# Side-chain swaps in a minibinder against a Pyrodictium protein

The starting design was a helical minibinder of 92 residues, and the prediction could not place it reliably on its target, an HTH crp-type domain-containing protein from Pyrodictium. All structures here were predicted by computer, and all outcomes were computed from the modelled interface rather than measured.

Target sequence: MRIDVSRLASTLLTLGYIYVTVDQLAYILGVSTRTAGRILAEMARRGLARRWSRRAYKLELPSRYEVSG

Starting design: SRAEIREFLRKFARLVKAFISGDPSFVRNYREFQKFIRDNGFMDGFKELQEFVEKNESDDEESILRFLRLVYRFLMSQGVSPSEIAKELPQQ

Co-folded model of the target and the binder:
Amino acid sequence: MRIDVSRLASTLLTLGYIYVTVDQLAYILGVSTRTAGRILAEMARRGLARRWSRRAYKLELPSRYEVSG
Amino acid sequence: SRAEIREFLRKFARLVKAFISGDPSFVRNYREFQKFIRDNGFMDGFKELQEFVEKNESDDEESILRFLRLVYRFLMSQGVSPSEIAKELPQQ
């Protein structure tokens, strides 16, 4: 399955996942932890996430994709 | 019923996966799920979702994300937890 990381970040935030671990993402997507780690790193490179701790990323959308609620 | 809620959750999970993967069938599945909601009506009166599916003709990303949020909120209102929703997204 090919992942659009921008859509993934937007979807996770829309569903209330603000902080996501590698293990959580692997479970959510049904992928290996290695694949989940690569996805989170790609989100970080694009400015869609920021490392929060050793195991967790904080999801951050550009203002255009901000979810108001 | 739980069988109906599980079918609804399965359709939701399929749509989420199609969206995040950029699957070319996404728009068809999106419209089919909206039609499913319109045709079957959900008696517990989640009015916001019903109004959305009756009025929305857009398939832009903002509209799609709003729809996904409404379906998610509906599932939670039916007693489906965030953990249960996350479990149904993976195919085991």

Every swap was made in the binder, and each trial was built on and compared with the best design so far.

## Trial 1: F19D and P90S

This trial replaced F19 in helix 1 with aspartate and P90 in helix 5 with serine. With the binder's position uncertain, neither old residue had a known partner. The predicted effect was negative, and the starting design stayed. The variant could not be placed reliably either, so no contact explained the decline.

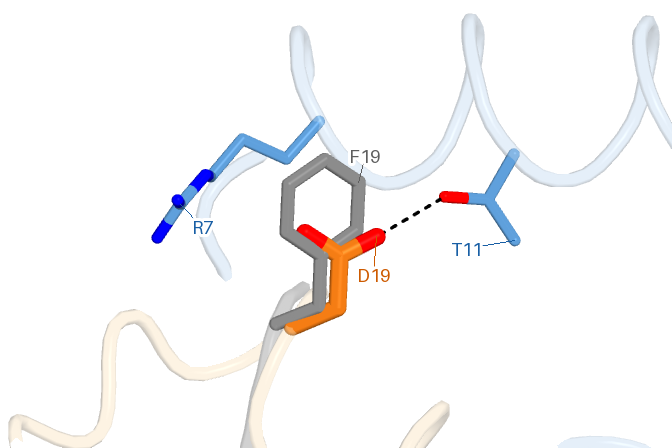
F19D near target R7 and T11, with the old side chain in gray, the new one in orange and target residues in blue. In every panel, a dashed line is a polar contact in that particular model; the text goes by what most predictions agree on, which may be fewer bonds.

## Trial 2: F12E, K17M, F19V and P90L

Three swaps in helix 1 came with a leucine in helix 5, again at positions whose contacts were unknown. The variant came out behind in the prediction and was dropped. Its placement remained too doubtful to blame any one swap.

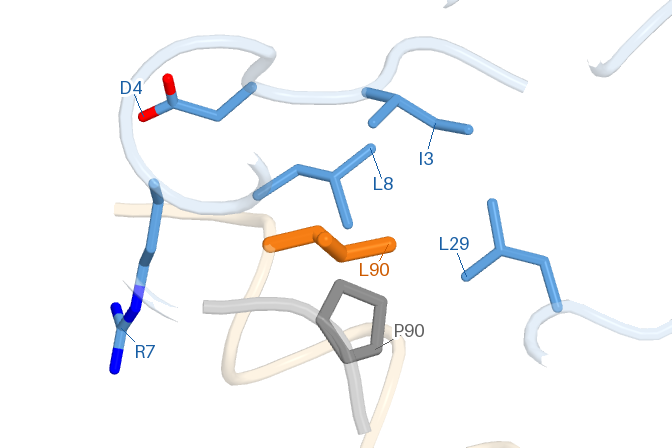
P90L, with the old binder laid onto the new pose and target I3, D4, R7, L8 and L29 drawn.

## Trial 3: Q91K

Q91, near the binder's C-terminus and without an assignable partner, became a positively charged lysine. This swap was predicted to be advantageous and was carried forward. The binder could now be placed on the target, yet K91 made no consistent contact with it, so the contacts left the gain unexplained.

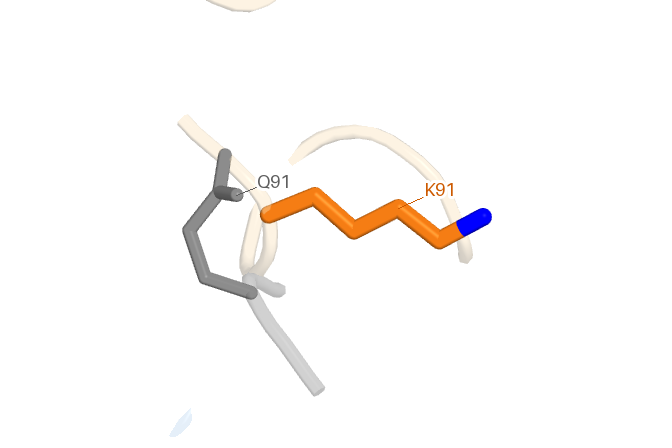
Q91K, with no target residue close enough to be drawn.

## Trial 4: S21T and P90A

S21 in helix 1, which grazed target R2, became threonine. P90, which rested against target Y27 and I28, became alanine. The predicted effect was strongly positive, and both swaps were kept.

T21 lay against target M1, and A90 retained the contact with target Y27. Elsewhere, binder K17 gained a hydrogen bond to the backbone of target I28, binder E61 formed a salt bridge with target R7, and binder K87 eased away from target Y27. Threonine's extra methyl group and the removal of the rigid proline ring may have let the binder seat better, but their contributions could not be separated.

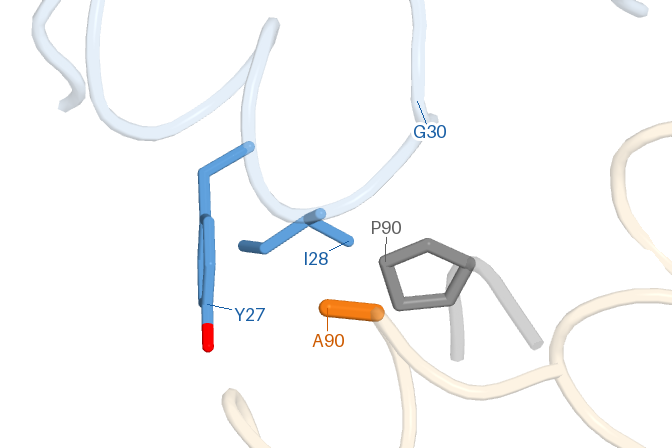
P90A beside target Y27, I28 and G30.

## Trial 5: L65F

L65 in helix 4, which sat against target S10, was enlarged to phenylalanine. The design came out behind in the prediction, so leucine stayed.

The ring reached target R7, S10 and T11, and binder I20 picked up a contact with target L29. These additions did not explain the loss, but they showed that touching more of the target need not improve a design.

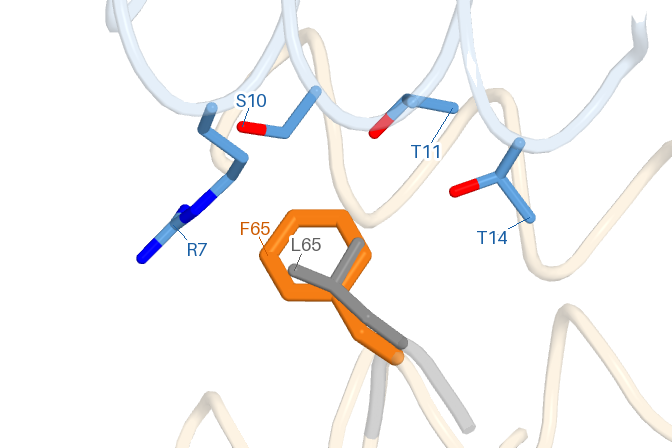
L65F among target R7, S10, T11 and T14.

## Trial 6: K17L, F19W, I20G and L65F

All four swaps fell at the interface. Binder K17 had hydrogen-bonded to the backbone of target I28 and touched target L29. F19 had leaned on target R7 and bonded to it through its own backbone. I20 had shared a backbone hydrogen bond with target D4 while nestling against target L8 and T11, and L65 had met target S10.

The set was predicted to be severely damaging and was discarded. The binder no longer had a dependable position. Glycine removes isoleucine's hydrophobic side chain and tends to loosen helices, making I20G a plausible but unproven cause.

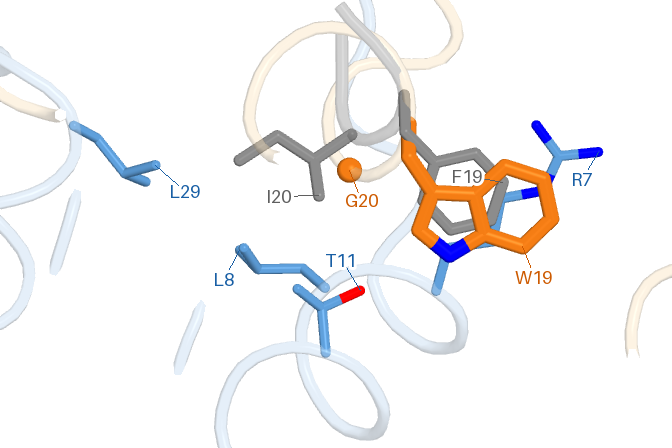
I20G and F19W with target R7, L8, T11 and L29.

## Trial 7: F19Y, D23S, P82Q and L89I

Before these swaps, binder F19 lay along target R7 and L89 against target I28, while D23 in a loop and P82 in helix 5 had no regular partners. The variant came out ahead in the prediction, and all four swaps entered the best design so far.

Y19 preserved the packing and backbone hydrogen bond with target R7. Q82 hydrogen-bonded to the backbone of target L15 and rested on target Y17, whereas I89 only brushed target L15 and I28. Binder K17 lost its hold on target I28 and L29, and E61 lost its salt bridge. Glutamine's amide can donate a hydrogen bond that proline cannot, which may have outweighed those losses, though P82Q was never tested alone.

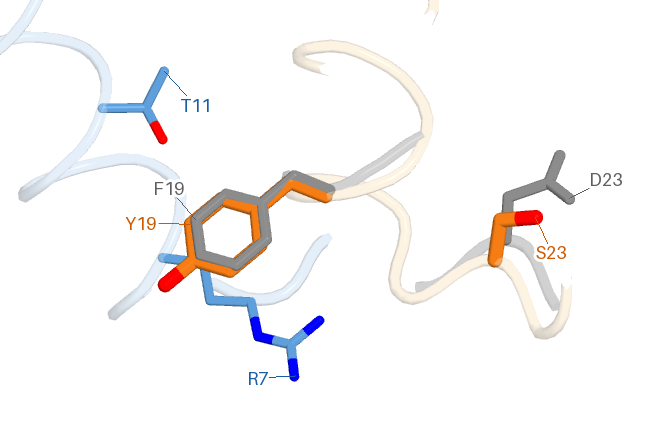
F19Y and D23S with target R7 and T11.

## Trial 8: Y19S, L65V, Y72S and A90Y

Three side chains shrank and one grew. Binder Y19 had contacted target R7, L65 target S10, and A90 target Y27. Y72 in helix 4 had pressed against target L15 and hydrogen-bonded to its backbone.

The predicted effect was strongly negative, and nothing was kept. No trustworthy arrangement of the complex emerged. Losing two interface rings probably removed useful packing, and a tyrosine at position 90 may have been too bulky.

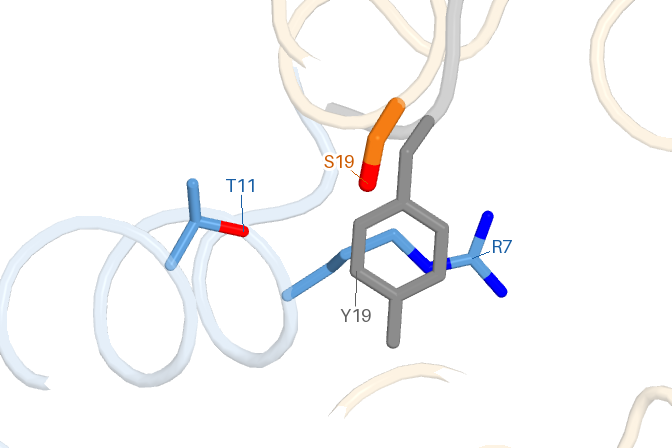
Y19S near target R7 and T11.

## Trial 9: R69Q

R69 in helix 4, which lay against target T14, became glutamine. The swap was predicted to be tolerated, with no clear gain, so arginine remained. Q69 touched the same threonine, suggesting that this contact relied on the methylene groups both side chains share more than on charge.

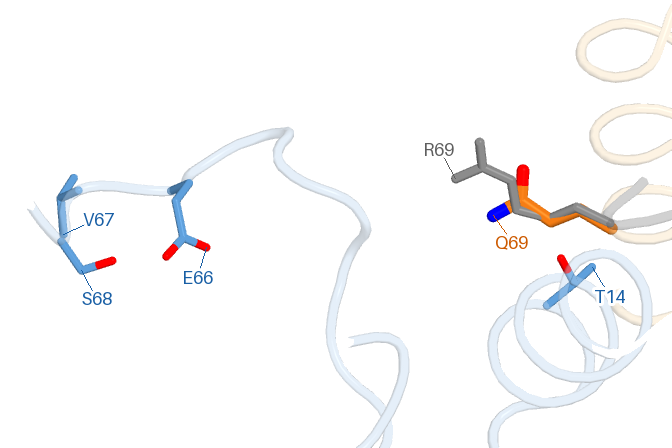
R69Q with target T14, E66, V67 and S68.

## Trial 10: Y19Q and L68T

Y19, with its packing and backbone hydrogen bond to target R7, became glutamine. L68 in helix 4, which only skimmed target T14, became threonine. The pair came out far behind in the prediction and was rejected.

Q19 still lay against target R7, but the backbone hydrogen bond was gone, and T68 made fuller contact with target T14. The missing bond may have mattered. Threonine is also smaller, more polar and less suited to helices than leucine, so L68T could have disturbed the binder's own structure.

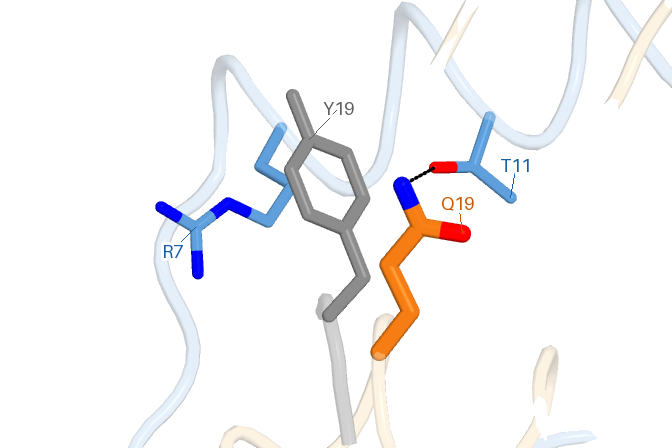
Y19Q beside target R7 and T11.

## Trial 11: E4V and G22R

Binder E4 in helix 1, which had no lasting target contact, became valine. G22, a loop residue just within reach of target R7, became arginine. The predicted effect was positive, and both swaps were carried forward.

R22 stretched along target D4 and R7 and formed a salt bridge with the aspartate, while binder E61 regained its salt bridge to target R7. R22 also brought its positive charge close to that target arginine, a repulsion the nearby acidic groups may have offset. Since V4 stayed off the interface, G22R was the likelier contributor, although no variant isolated it.

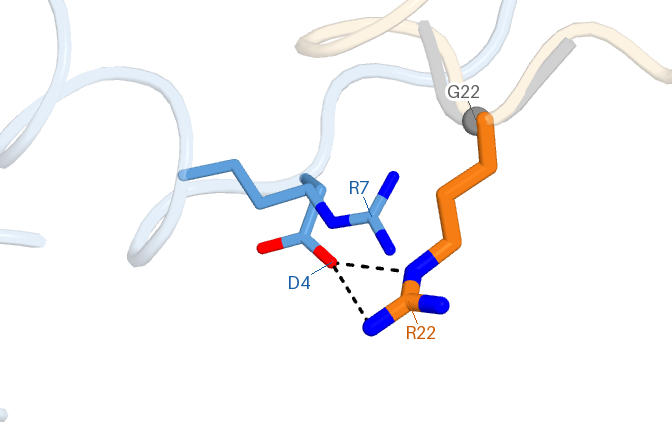
G22R with target D4 and R7.

## Trial 12: K87R

K87 in helix 5, in glancing contact with target Y27, became arginine. The predicted effect was neutral, and lysine was retained. R87 touched the tyrosine just as lightly, as might be expected from exchanging one long, positive side chain for another at the edge of the interface.

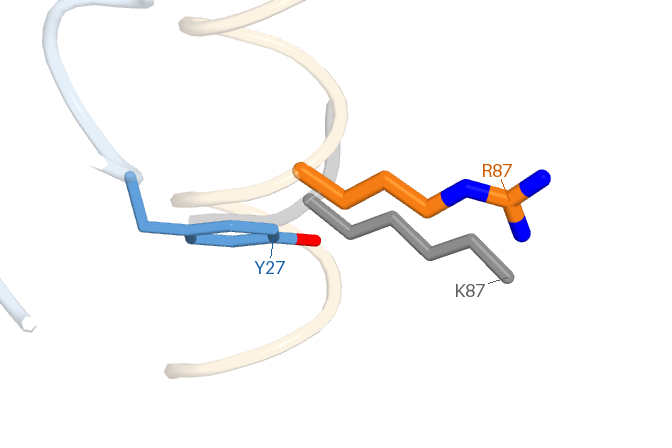
K87R near target Y27.

## Trial 13: Y19E, T21K, R69H and I89Y

Binder Y19 had been resting on target R7, T21 on target M1 and R69 on target T14, with I89 faintly touching target L15 and I28. Together, the four swaps were predicted to be highly damaging, and none was adopted.

The binder's position became uncertain, leaving no new contacts to inspect. Charged residues at positions 19 and 21 may have been poor substitutes for side chains that supplied packing. Any attraction between the new glutamate and target R7 was not enough to rescue the set.

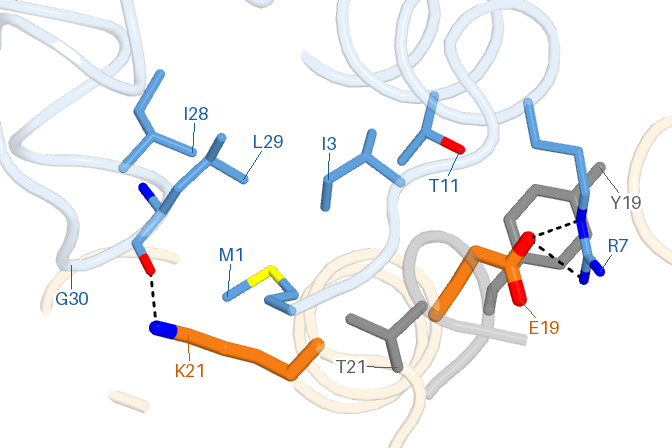
Y19E and T21K with target residues including M1, I3, R7, T11 and L29.

## Trial 14: F12M, Y19Q, E61M and K87R

Going into this trial, binder F12 sat against target L15, Y19 and E61 both engaged target R7, and K87 grazed target Y27. The variant came out about level in the prediction, leaving the best design so far unchanged.

Q19 kept the backbone hydrogen bond to target R7 and also bonded to it through its side chain, while M61 replaced the salt bridge with packing. M12 scarcely reached target L15, but binder V16 gained contact with target T11 and L15, and I20 with target I3. Gains and losses may have cancelled. Set beside trial 10, this suggested that position 19 could do without a ring when the hydrogen bonding to target R7 survived.

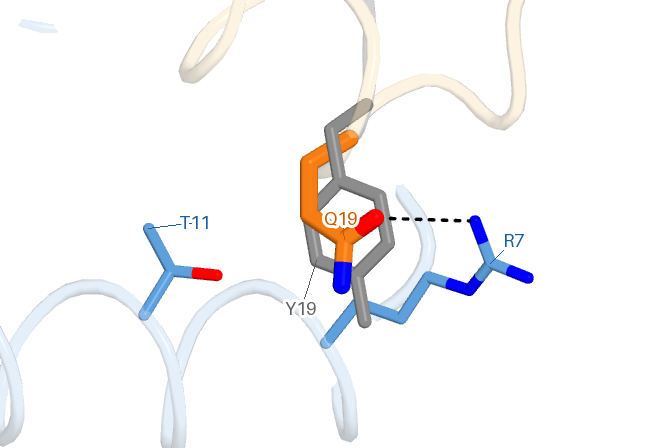
Y19Q with target R7 and T11.

## Trial 15: Q50L and E51R

Q50 and E51 in helix 3, neither in regular contact with the target, became leucine and arginine. Both swaps together were predicted to be tolerated but were not kept. The new side chains also stayed clear of the target, which was probably why even a charge reversal made little difference.

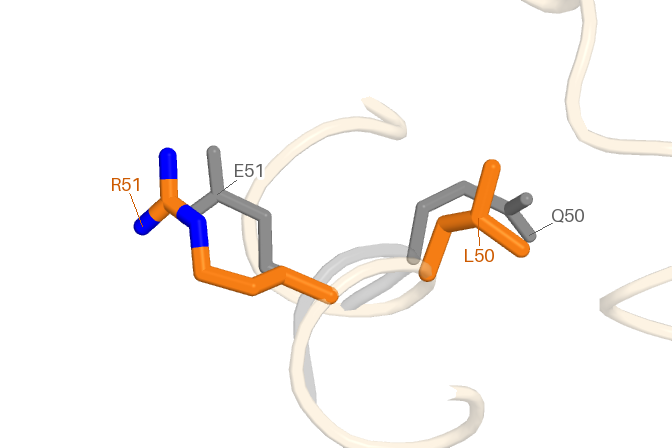
Q50L and E51R, with no target residue near enough to be drawn.

## Trial 16: L65F

Binder L65, still against target S10, was again swapped for phenylalanine, now in a design carrying the changes from trials 7 and 11. The predicted effect was negligible, and leucine stayed.

The ring touched target S10 and the target's own Y65. Binder V16 gained contact with target T11, and binder Y72 with target T14. The same swap had come out behind in trial 5 with a different set of neighbours, so its effect appeared to depend on the surrounding design.

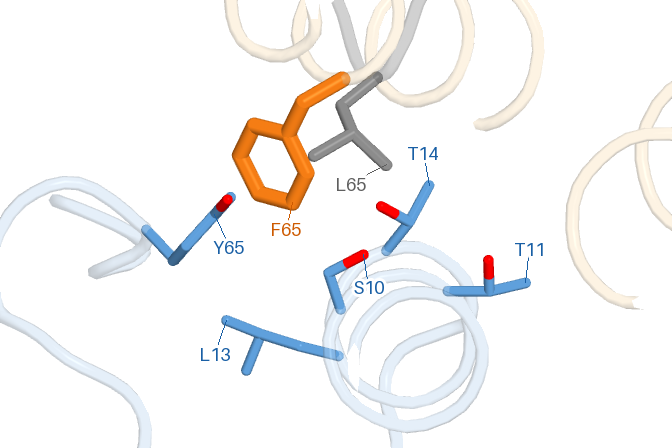
L65F among target S10, T11, L13, T14 and Y65.

## Trial 17: F74A

F74 in helix 4, which had no consistent target partner, was cut back to alanine. The design came out roughly even in the prediction, and the swap was not adopted. A74 did not engage the target either, which likely explained the result, though an unchanged interface said little about the binder's own stability.

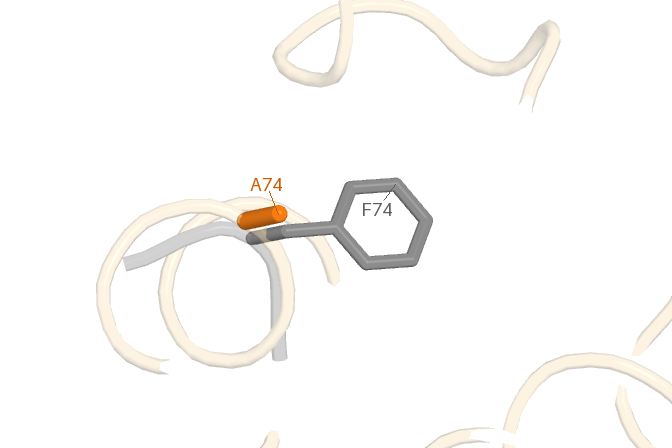
F74A, with no target residue within drawing distance.

## What this target wants from a binder

The best design overall came from trial 11 and carried E4V, F19Y, S21T, G22R, D23S, P82Q, L89I, P90A and Q91K. It came out far ahead of the start in the prediction, with a confidently modelled interface.

Final design: SRAVIREFLRKFARLVKAYITRSPSFVRNYREFQKFIRDNGFMDGFKELQEFVEKNESDDEESILRFLRLVYRFLMSQGVSQSEIAKEIAKQ

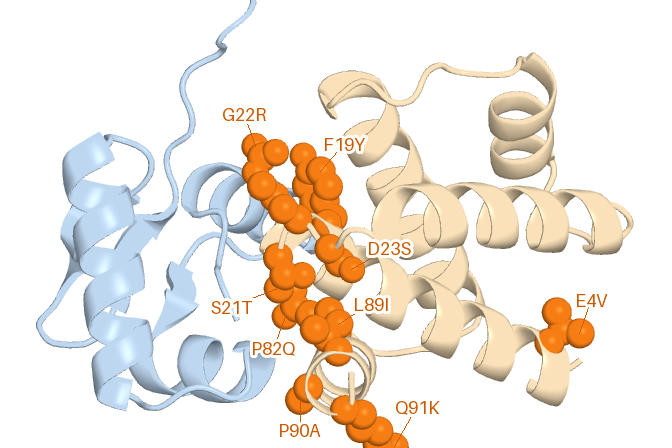
The whole final complex, with the target in pale blue, the binder in pale orange and side chains that differ from the start as orange spheres.

The predictions favored a binder that surrounded target R7 and paired with the nearby backbone. That meant phenylalanine or tyrosine at position 19, with a backbone hydrogen bond to that arginine, and glutamate at 61 to meet its charge, although glutamine and methionine were tolerated at these positions in one combination. Hydrophobic I20 covered target L8 and T11 while bonding to the backbone of target D4, and a positive R22 paired with that aspartate's side chain. Binder T21 and K17 lay against target M1, with K17 also reaching target L29.

Around target L15, the predictions favored hydrophobic packing from F12 and Y72, plus side chains able to hydrogen-bond to the target backbone, as Y72 and Q82 did. Leucine at 65 suited target S10, arginine or glutamine at 69 suited target T14, and a small alanine at 90 fitted against target Y27.

They disfavored combinations that stripped the side chains at 20 or 72, put small or acidic residues at 19, or placed bulky ones at 90, though none of these changes was tested alone. Extra bulk at 65 brought no predicted benefit, and neither did the swaps at 50, 51, 74 and 87.